Substitutions in a nanobody against holo-[acyl-carrier-protein] synthase

A leucine in a glycine-rich loop marks this site on the holo-[acyl-carrier-protein] synthase of Actinomycetota, beside helices bearing phenylalanines and arginines. All structures and outcomes here were predicted computationally, and none was tested by experiment.

Target sequence: MIRGIGVDAVDIERFRTSLGRTPSMRGRLFTEQELADVAEQVDQVRSLAARFAAREAVMKAMGLGLGAFGFHEVWVSRSTSGAPLLHVTGRAAELAVDRGITSWHLSLTHTDLVAIAYVVAE

Starting nanobody: QVQLQESGGGLVQAGGSLRLSCTASGRTFSNFDMGWFRQAPGKEREFVATVSWDGENTDYADSVKGRFTISRDNAKNTVYLQMNSLKPEDTAVYYCAAAVLPPNWEASEVDYWGQGTQVTVSS

Modelled complex:
């Protein structure tokens, strides 16, 4: 049974500007693993924007807003095939359990201009 | 999810000082960059000052630089605006703002607004 659906789009150049305003923002928003997963990319910002969009999509799937959980409690890894995998921990996991959510599905995409995350909560 | 409540507004003579406070509800205050905007009658809401989530980076509108100081206390979930050398043109409603990713601190980029507090500077 689908418990929720969330989608979010992040403007990549606006996101780039935001990251540049505060030098510590990368570590605040993203886990060390997420930063490591994108470290070899020529332009990391598109991949990070998609991962931030995933956090917002998770919030929307649960009917919540920014501030419901910490940024490191939801994060994205890559499978061996390269597919994105969503991890939900801490307070975010507690909120998911309260809503009867037992599994998460994630798809990410981007253009040169926008990064998009789709999340289905079951 | 986050509620912002301003205090400390009032009437002050030109050249005087005033300190605004904004207290945030919730356990994730440190997720947010915090800022102050103001809106004079008949004008659009304008950016005044910002402080990063960790308190290490600040920025100010040119019209207030050198006179206003923004700071935050994450243990108290509070952001402050110290306003010195006030001028009649500083008269406005001052709004506390919280945002995660405000690339330019445009009003449309603000995630949560306070209710506003009136500051009136008499000449």
């Amino acid at each position: 049974m689908i418990r929720g659906i969330g989608v979010d789009a992040v403007d990549i150049e606006r996101f780039r500007t935001s990251l540049g305003r505060t030098p510590s923002m990368r570590g605040r928003l993203f886990t060390e693993q997420e930063l490591a997963d994108v470290a070899e990319q020529v332009d990391q910002v598109r991949s990070l924007a998609a991962r931030f969009a995933a956090r917002e999509a998770v919030m929307k799937a649960m009917g919540l807003g920014l501030g419901a959980f910490g940024f490191h409690e939801v994060w994205v890894s890559r499978s061996t095939s390269g597919a994105p995998l969503l991890h939900v921990t801490g307070r975010a996991a507690e909120l998911a359990v309260d809503r009867g959510i037992t599994s998460w599905h994630l798809s990410l995409t981007h253009t040169d201009l926008v990064a998009i995350a789709y999340v289905v909560a079951e | 999810q986050v509620q912002l409540q301003e205090s400390g507004g009032g009437l002050v003579q030109a050249g005087g000082s005033l300190r605004l406070s904004c207290t945030a509800s919730g356990r994730t205050f440190s997720n947010f960059d915090m800022g102050w905007f103001r809106q004079a009658p008949g004008k659009e809401r304008e950016f005044v000052a910002t402080v990063s989530w960790d308190g290490e980076n600040t920025d100010y509108a040119d019209s207030v630089k050198g006179r206003f100081t923004i700071s935050r206390d994450n243990a108290k979930n509070t952001v402050y605006l110290q306003m010195n050398s006030l001028k009649p043109e500083d008269t406005a409603v001052y709004y506390c703002a919280a945002a995660v990713l405000p690339p330019n601190w445009e009003a449309s980029e603000v995630d949560y607004w306070g209710q506003g507090t009136q500051v009136t500077v008499s000449s």

That leucine, target L66, initially touched the binder's F32, V100, D111 and Y112. Numbering is sequential along each chain rather than by an antibody scheme. Each variant was compared with the parent sequence, meaning the best design up to that point.

Introducing V to T at position 100 and L to R at position 101, both in CDR3, was predicted to lower binding. V100 had rested against target F52, L66 and F71, and L101 against F15, S18, M25 and F52. The variant could not be placed reliably. Adding polarity at both greasy contacts may have been costly, but their effects were not separated.

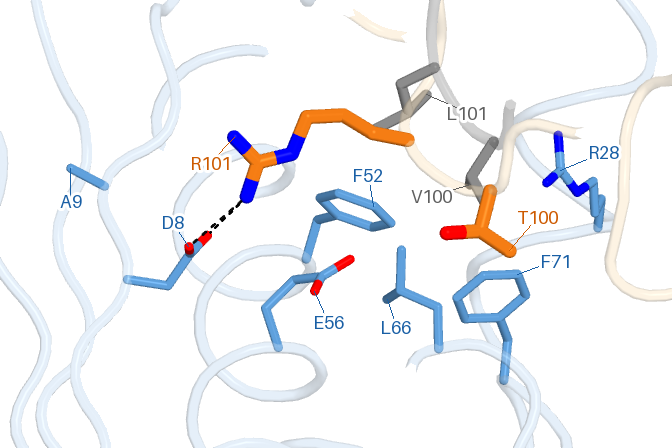
V to T at position 100 and L to R at position 101 near target F52, L66 and F71, with old side chains gray, new ones orange and target residues blue. Each close-up shows one of several predicted models, with close polar atoms joined by dashes; the text follows the consensus of the predictions, so the two can differ.

The P to S substitution at position 103, in CDR3, enhanced predicted affinity and entered the parent sequence. Proline had touched target R14, T17 and S18. Serine kept the first two and made a backbone hydrogen bond to R21, replacing one from binder P102, while binder D59 gained a salt bridge to R21. A more flexible loop may have settled better against this helix.

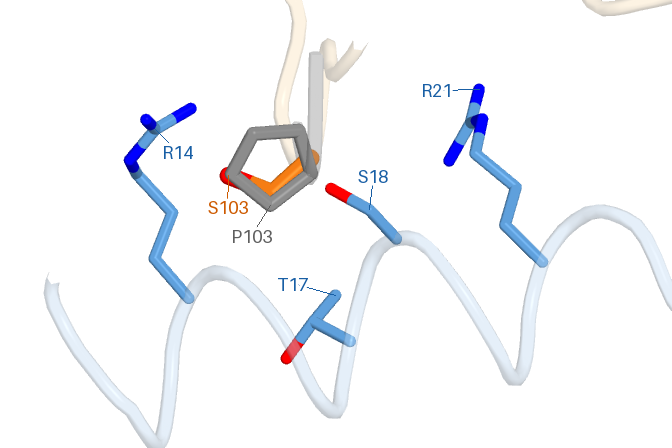
P to S at position 103, with target R14, T17, S18 and R21.

The variant with L to F at position 101 was modelled to bind about as tightly as its parent and was not kept. The ring retained target F15, S18 and F52 and reached V10 and M25, but a backbone hydrogen bond to R14 disappeared. The pocket apparently accepted extra bulk without rewarding it.

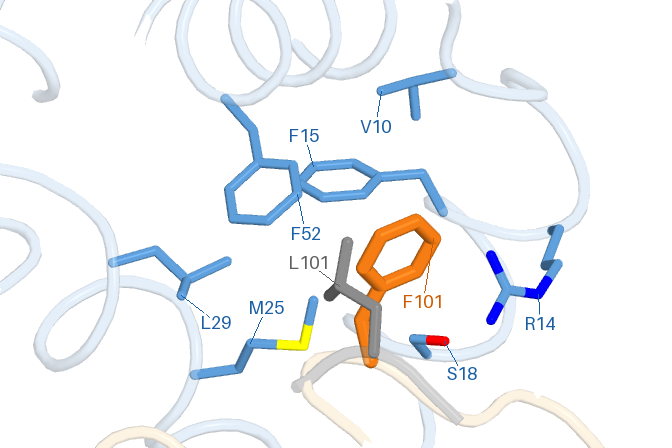
L to F at position 101, with target V10, F15, M25 and F52.

Combining F to Y at position 32, N to D at position 57 and L to I at position 101, one in each CDR, sharply lowered predicted binding. F32 had lain against target L66 and G67, whereas N57 only grazed the target. No dependable complex emerged. The added hydroxyl or isoleucine's branching may have fitted poorly.

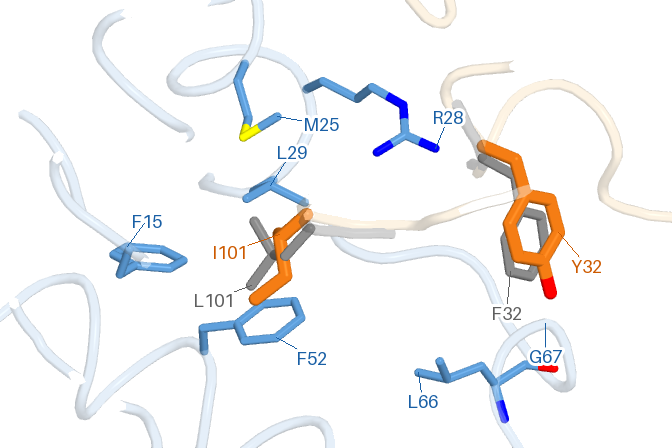
F to Y at position 32 and L to I at position 101, with target F15, F52, L66 and G67.

The substitutions S to Y at position 30 (CDR1) and W to Q at position 53 (CDR2) were together neutral for computed affinity and were dropped. Tyrosine lost serine's hydrogen bonds to target R28, and glutamine touched R28 but lost tryptophan's hydrogen bond to S24. New contacts elsewhere, with target M25 and R91, may have compensated.

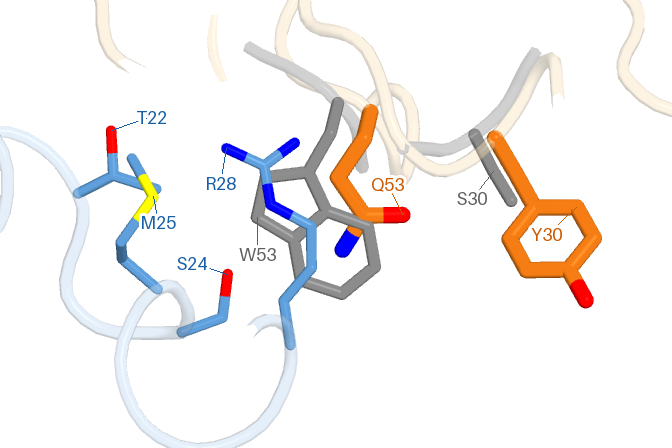
S to Y at position 30 and W to Q at position 53, with target S24 and R28.

With S to D at position 30, the nanobody was predicted to bind more tightly, and this became the parent sequence. Aspartate gave up the hydrogen bonds and only brushed target R28, while binder L101 gained contact with M25. The contacts hardly explained the gain, though an acid near arginine could help at a distance.

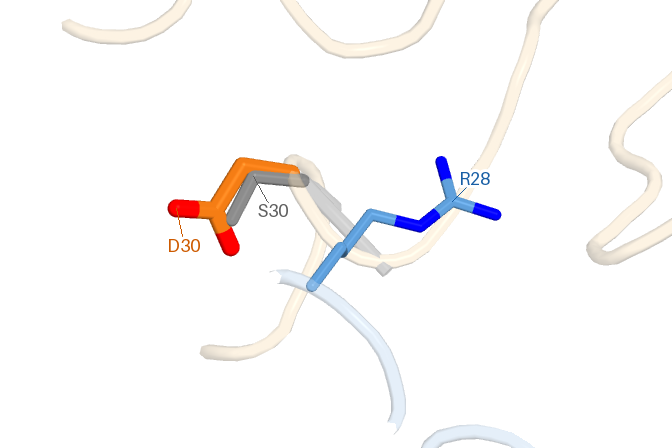
S to D at position 30, with target R28.

Introducing T to F at position 28 (CDR1) and N to D at position 57 left predicted binding intact, and neither was adopted here. Threonine's hydrogen bond to the backbone of target G67 gave way to a ring spread over G67 through G70 and R91, perhaps an even trade. Position 57 stayed peripheral.

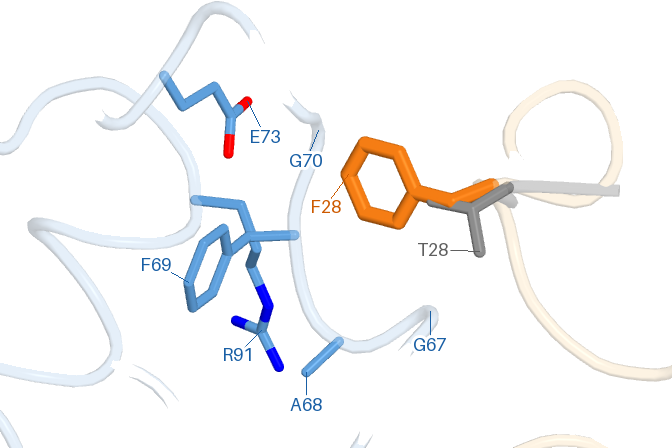
T to F at position 28, with target G67, A68, F69, G70 and R91.

The substitutions D to N at position 54 (CDR2) and Y to T at position 112 (CDR3) greatly reduced modelled affinity. Asparagine preserved the hydrogen bond to target S24, but threonine lost both tyrosine's packing against L66 and its hydrogen bond to that backbone. This made the tyrosine the likelier cause, although removing an acid may also have mattered.

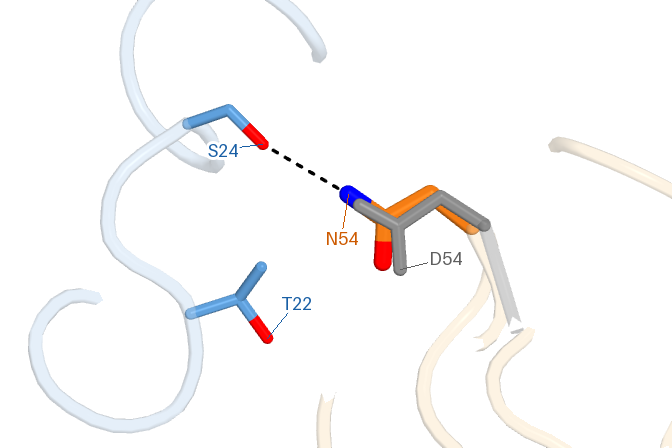
D to N at position 54, with target T22 and S24.

The variant carrying D to S at position 30, N to D at position 57 and S to P at position 103 was expected to bind far less tightly. Contacts changed little, with proline even keeping the backbone hydrogen bond to target R21, so they did not explain the drop. Undoing both earlier gains plausibly did.

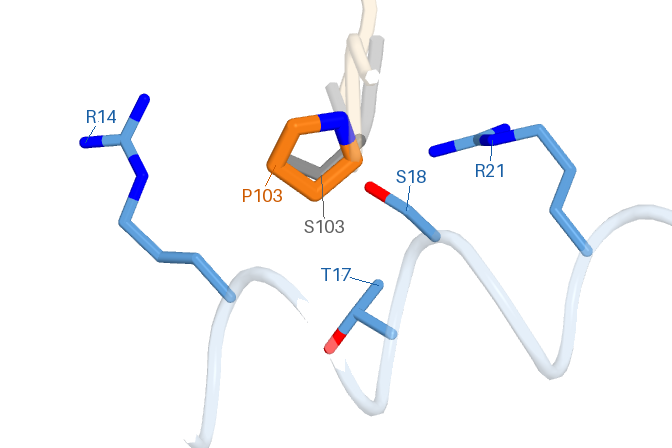
S to P at position 103, with target R14, T17, S18 and R21.

Introducing E to D at position 56, in CDR2, left computed binding essentially unchanged, and the parent sequence stood. Neither acid made lasting contact with the target, so shortening the side chain probably had little to disturb.

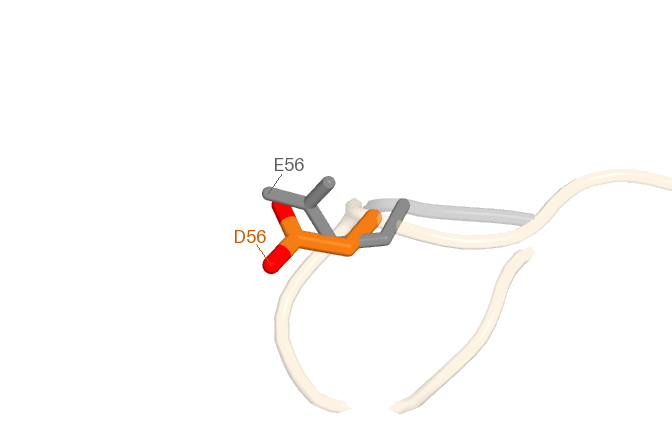
E to D at position 56, with no target residue close enough to draw.

The substitutions D to F at position 30, V to S at position 100 and E to M at position 109 (CDR3) severely reduced predicted affinity. The binding mode became uncertain. Serine was probably a poor replacement for valine against target F52, L66 and F71, but the variant also removed the acid near R28 and E109's salt bridge to R14.

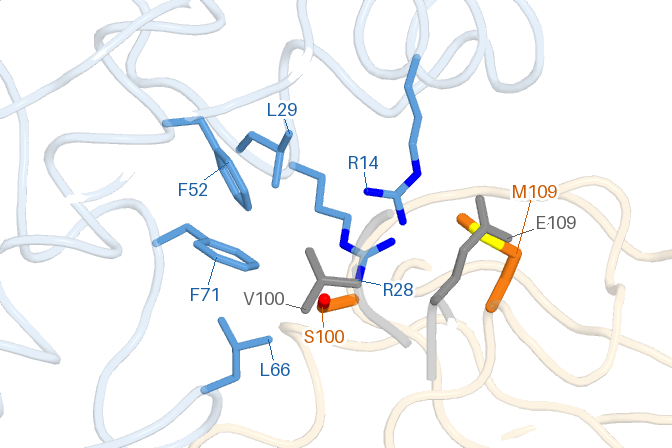
V to S at position 100 and E to M at position 109, with target R14, F52, L66 and F71.

A variant with T to F at position 28, L to K at position 101 and N to E at position 104 (CDR3) was modelled to bind more tightly, and all three were carried forward. Phenylalanine again covered target G67 through G70. Lysine lay against V10, F15, M25 and F52, its long hydrocarbon stem presumably standing in for leucine, so this pocket could accept a charged residue. Glutamate came near T17 and R21, where asparagine had made no stable contact. No single substitution could be credited.

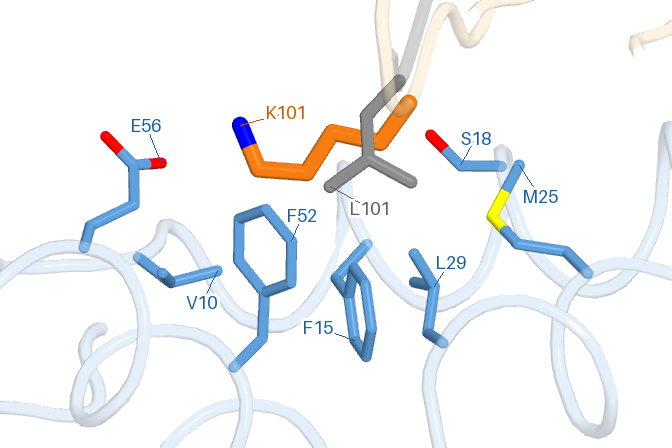
L to K at position 101, with target V10, F15, M25, F52 and E56.

Introducing D to N at position 33 (CDR1) and P to S at position 102 (CDR3) lowered predicted binding steeply. D33 had formed a salt bridge with target R28, and P102 a backbone hydrogen bond with S18. With no trustworthy structure the cause remained open, but losing proline may have loosened the loop.

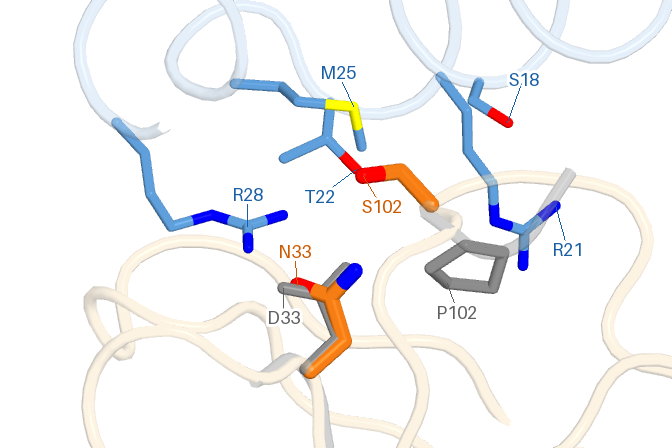
D to N at position 33 and P to S at position 102, laid onto the earlier pose, with target S18, R21 and R28.

The substitutions D to M at position 33 and W to Y at position 53 greatly enhanced computed affinity, and both joined the parent sequence. Methionine rested on target T22, while tyrosine exchanged S24 for M25 and kept R28. That arginine lost its salt bridge to binder D33 but gained bridges to D30 and D54. The pair seemed to add nonpolar packing while other acids took over, so a charge at position 33 was not essential.

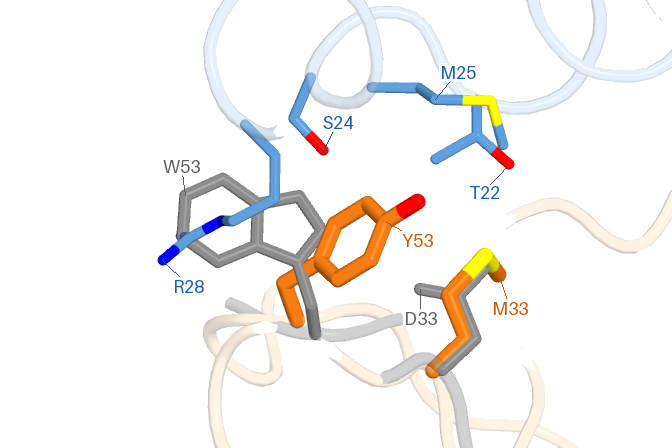
D to M at position 33 and W to Y at position 53, with target T22, S24, M25 and R28.

The variant with R to M at position 27, in CDR1, was predicted to bind less tightly, despite removing a like charge beside target R91. Arginine had also packed against R91, whereas methionine only skimmed G67, and binder D30 lost its bonds to target R28. The arginine may have helped position CDR1.

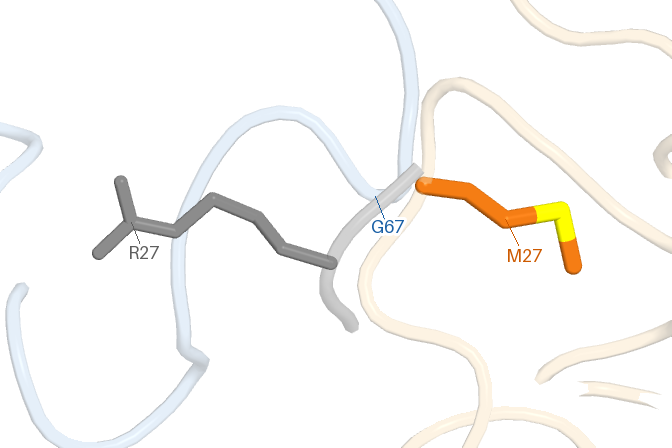
R to M at position 27, with the old binder laid onto the new pose, beside target G67.

Introducing E to R at position 109 was predicted to lower binding drastically, and no credible complex formed. By then the glutamate made only glancing contact with target R14, but reversing its charge probably created repulsion from this arginine-rich helix.

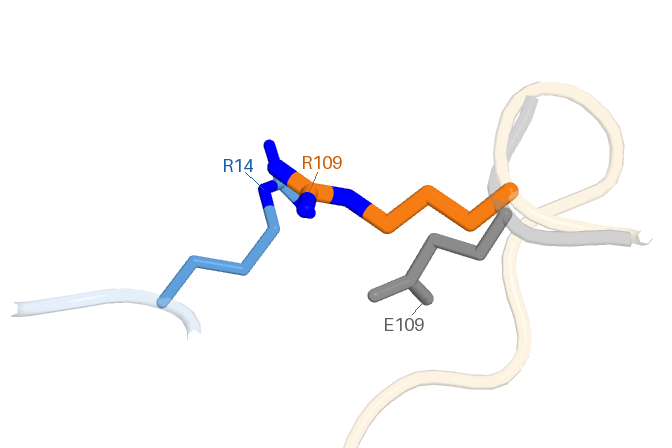
E to R at position 109, laid onto the earlier pose, with target R14.

The best design was the variant that introduced M33 and Y53, and it also carried F28, D30, K101, S103 and E104. Its interface was modelled confidently, and its predicted binding far exceeded that of the starting nanobody.

Final sequence: QVQLQESGGGLVQAGGSLRLSCTASGRFFDNFMMGWFRQAPGKEREFVATVSYDGENTDYADSVKGRFTISRDNAKNTVYLQMNSLKPEDTAVYYCAAAVKPSEWEASEVDYWGQGTQVTVSS

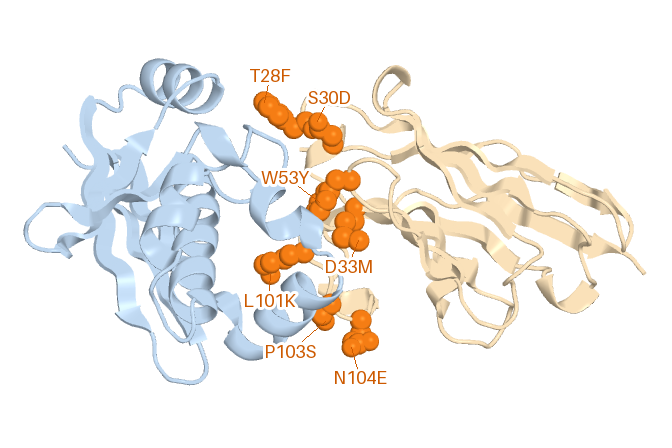
The final complex, with the target pale blue, the binder pale orange and side chains that differ from the start as orange spheres.

The predictions favored a nonpolar center: binder V100 against target F52, L66 and F71, the aromatic F32 and Y112 around L66, and a side chain with substantial hydrocarbon at position 101 against F15 and F52. Binder M33 and Y53 together extended the packing to target T22 and M25, while P102 and S103 offered backbone hydrogen bonds to the helix bearing S18.

Around that center they favored acids facing the target's arginines, with D30 and D54 at R28, D59 and E104 at R21, and E109 near R14. Binder R27 was an exception worth keeping. The clearest thing to avoid was a positive charge at position 109. Small polar residues at 100 or 112 and loss of P102 also looked unfavorable, though these were tested only in combination.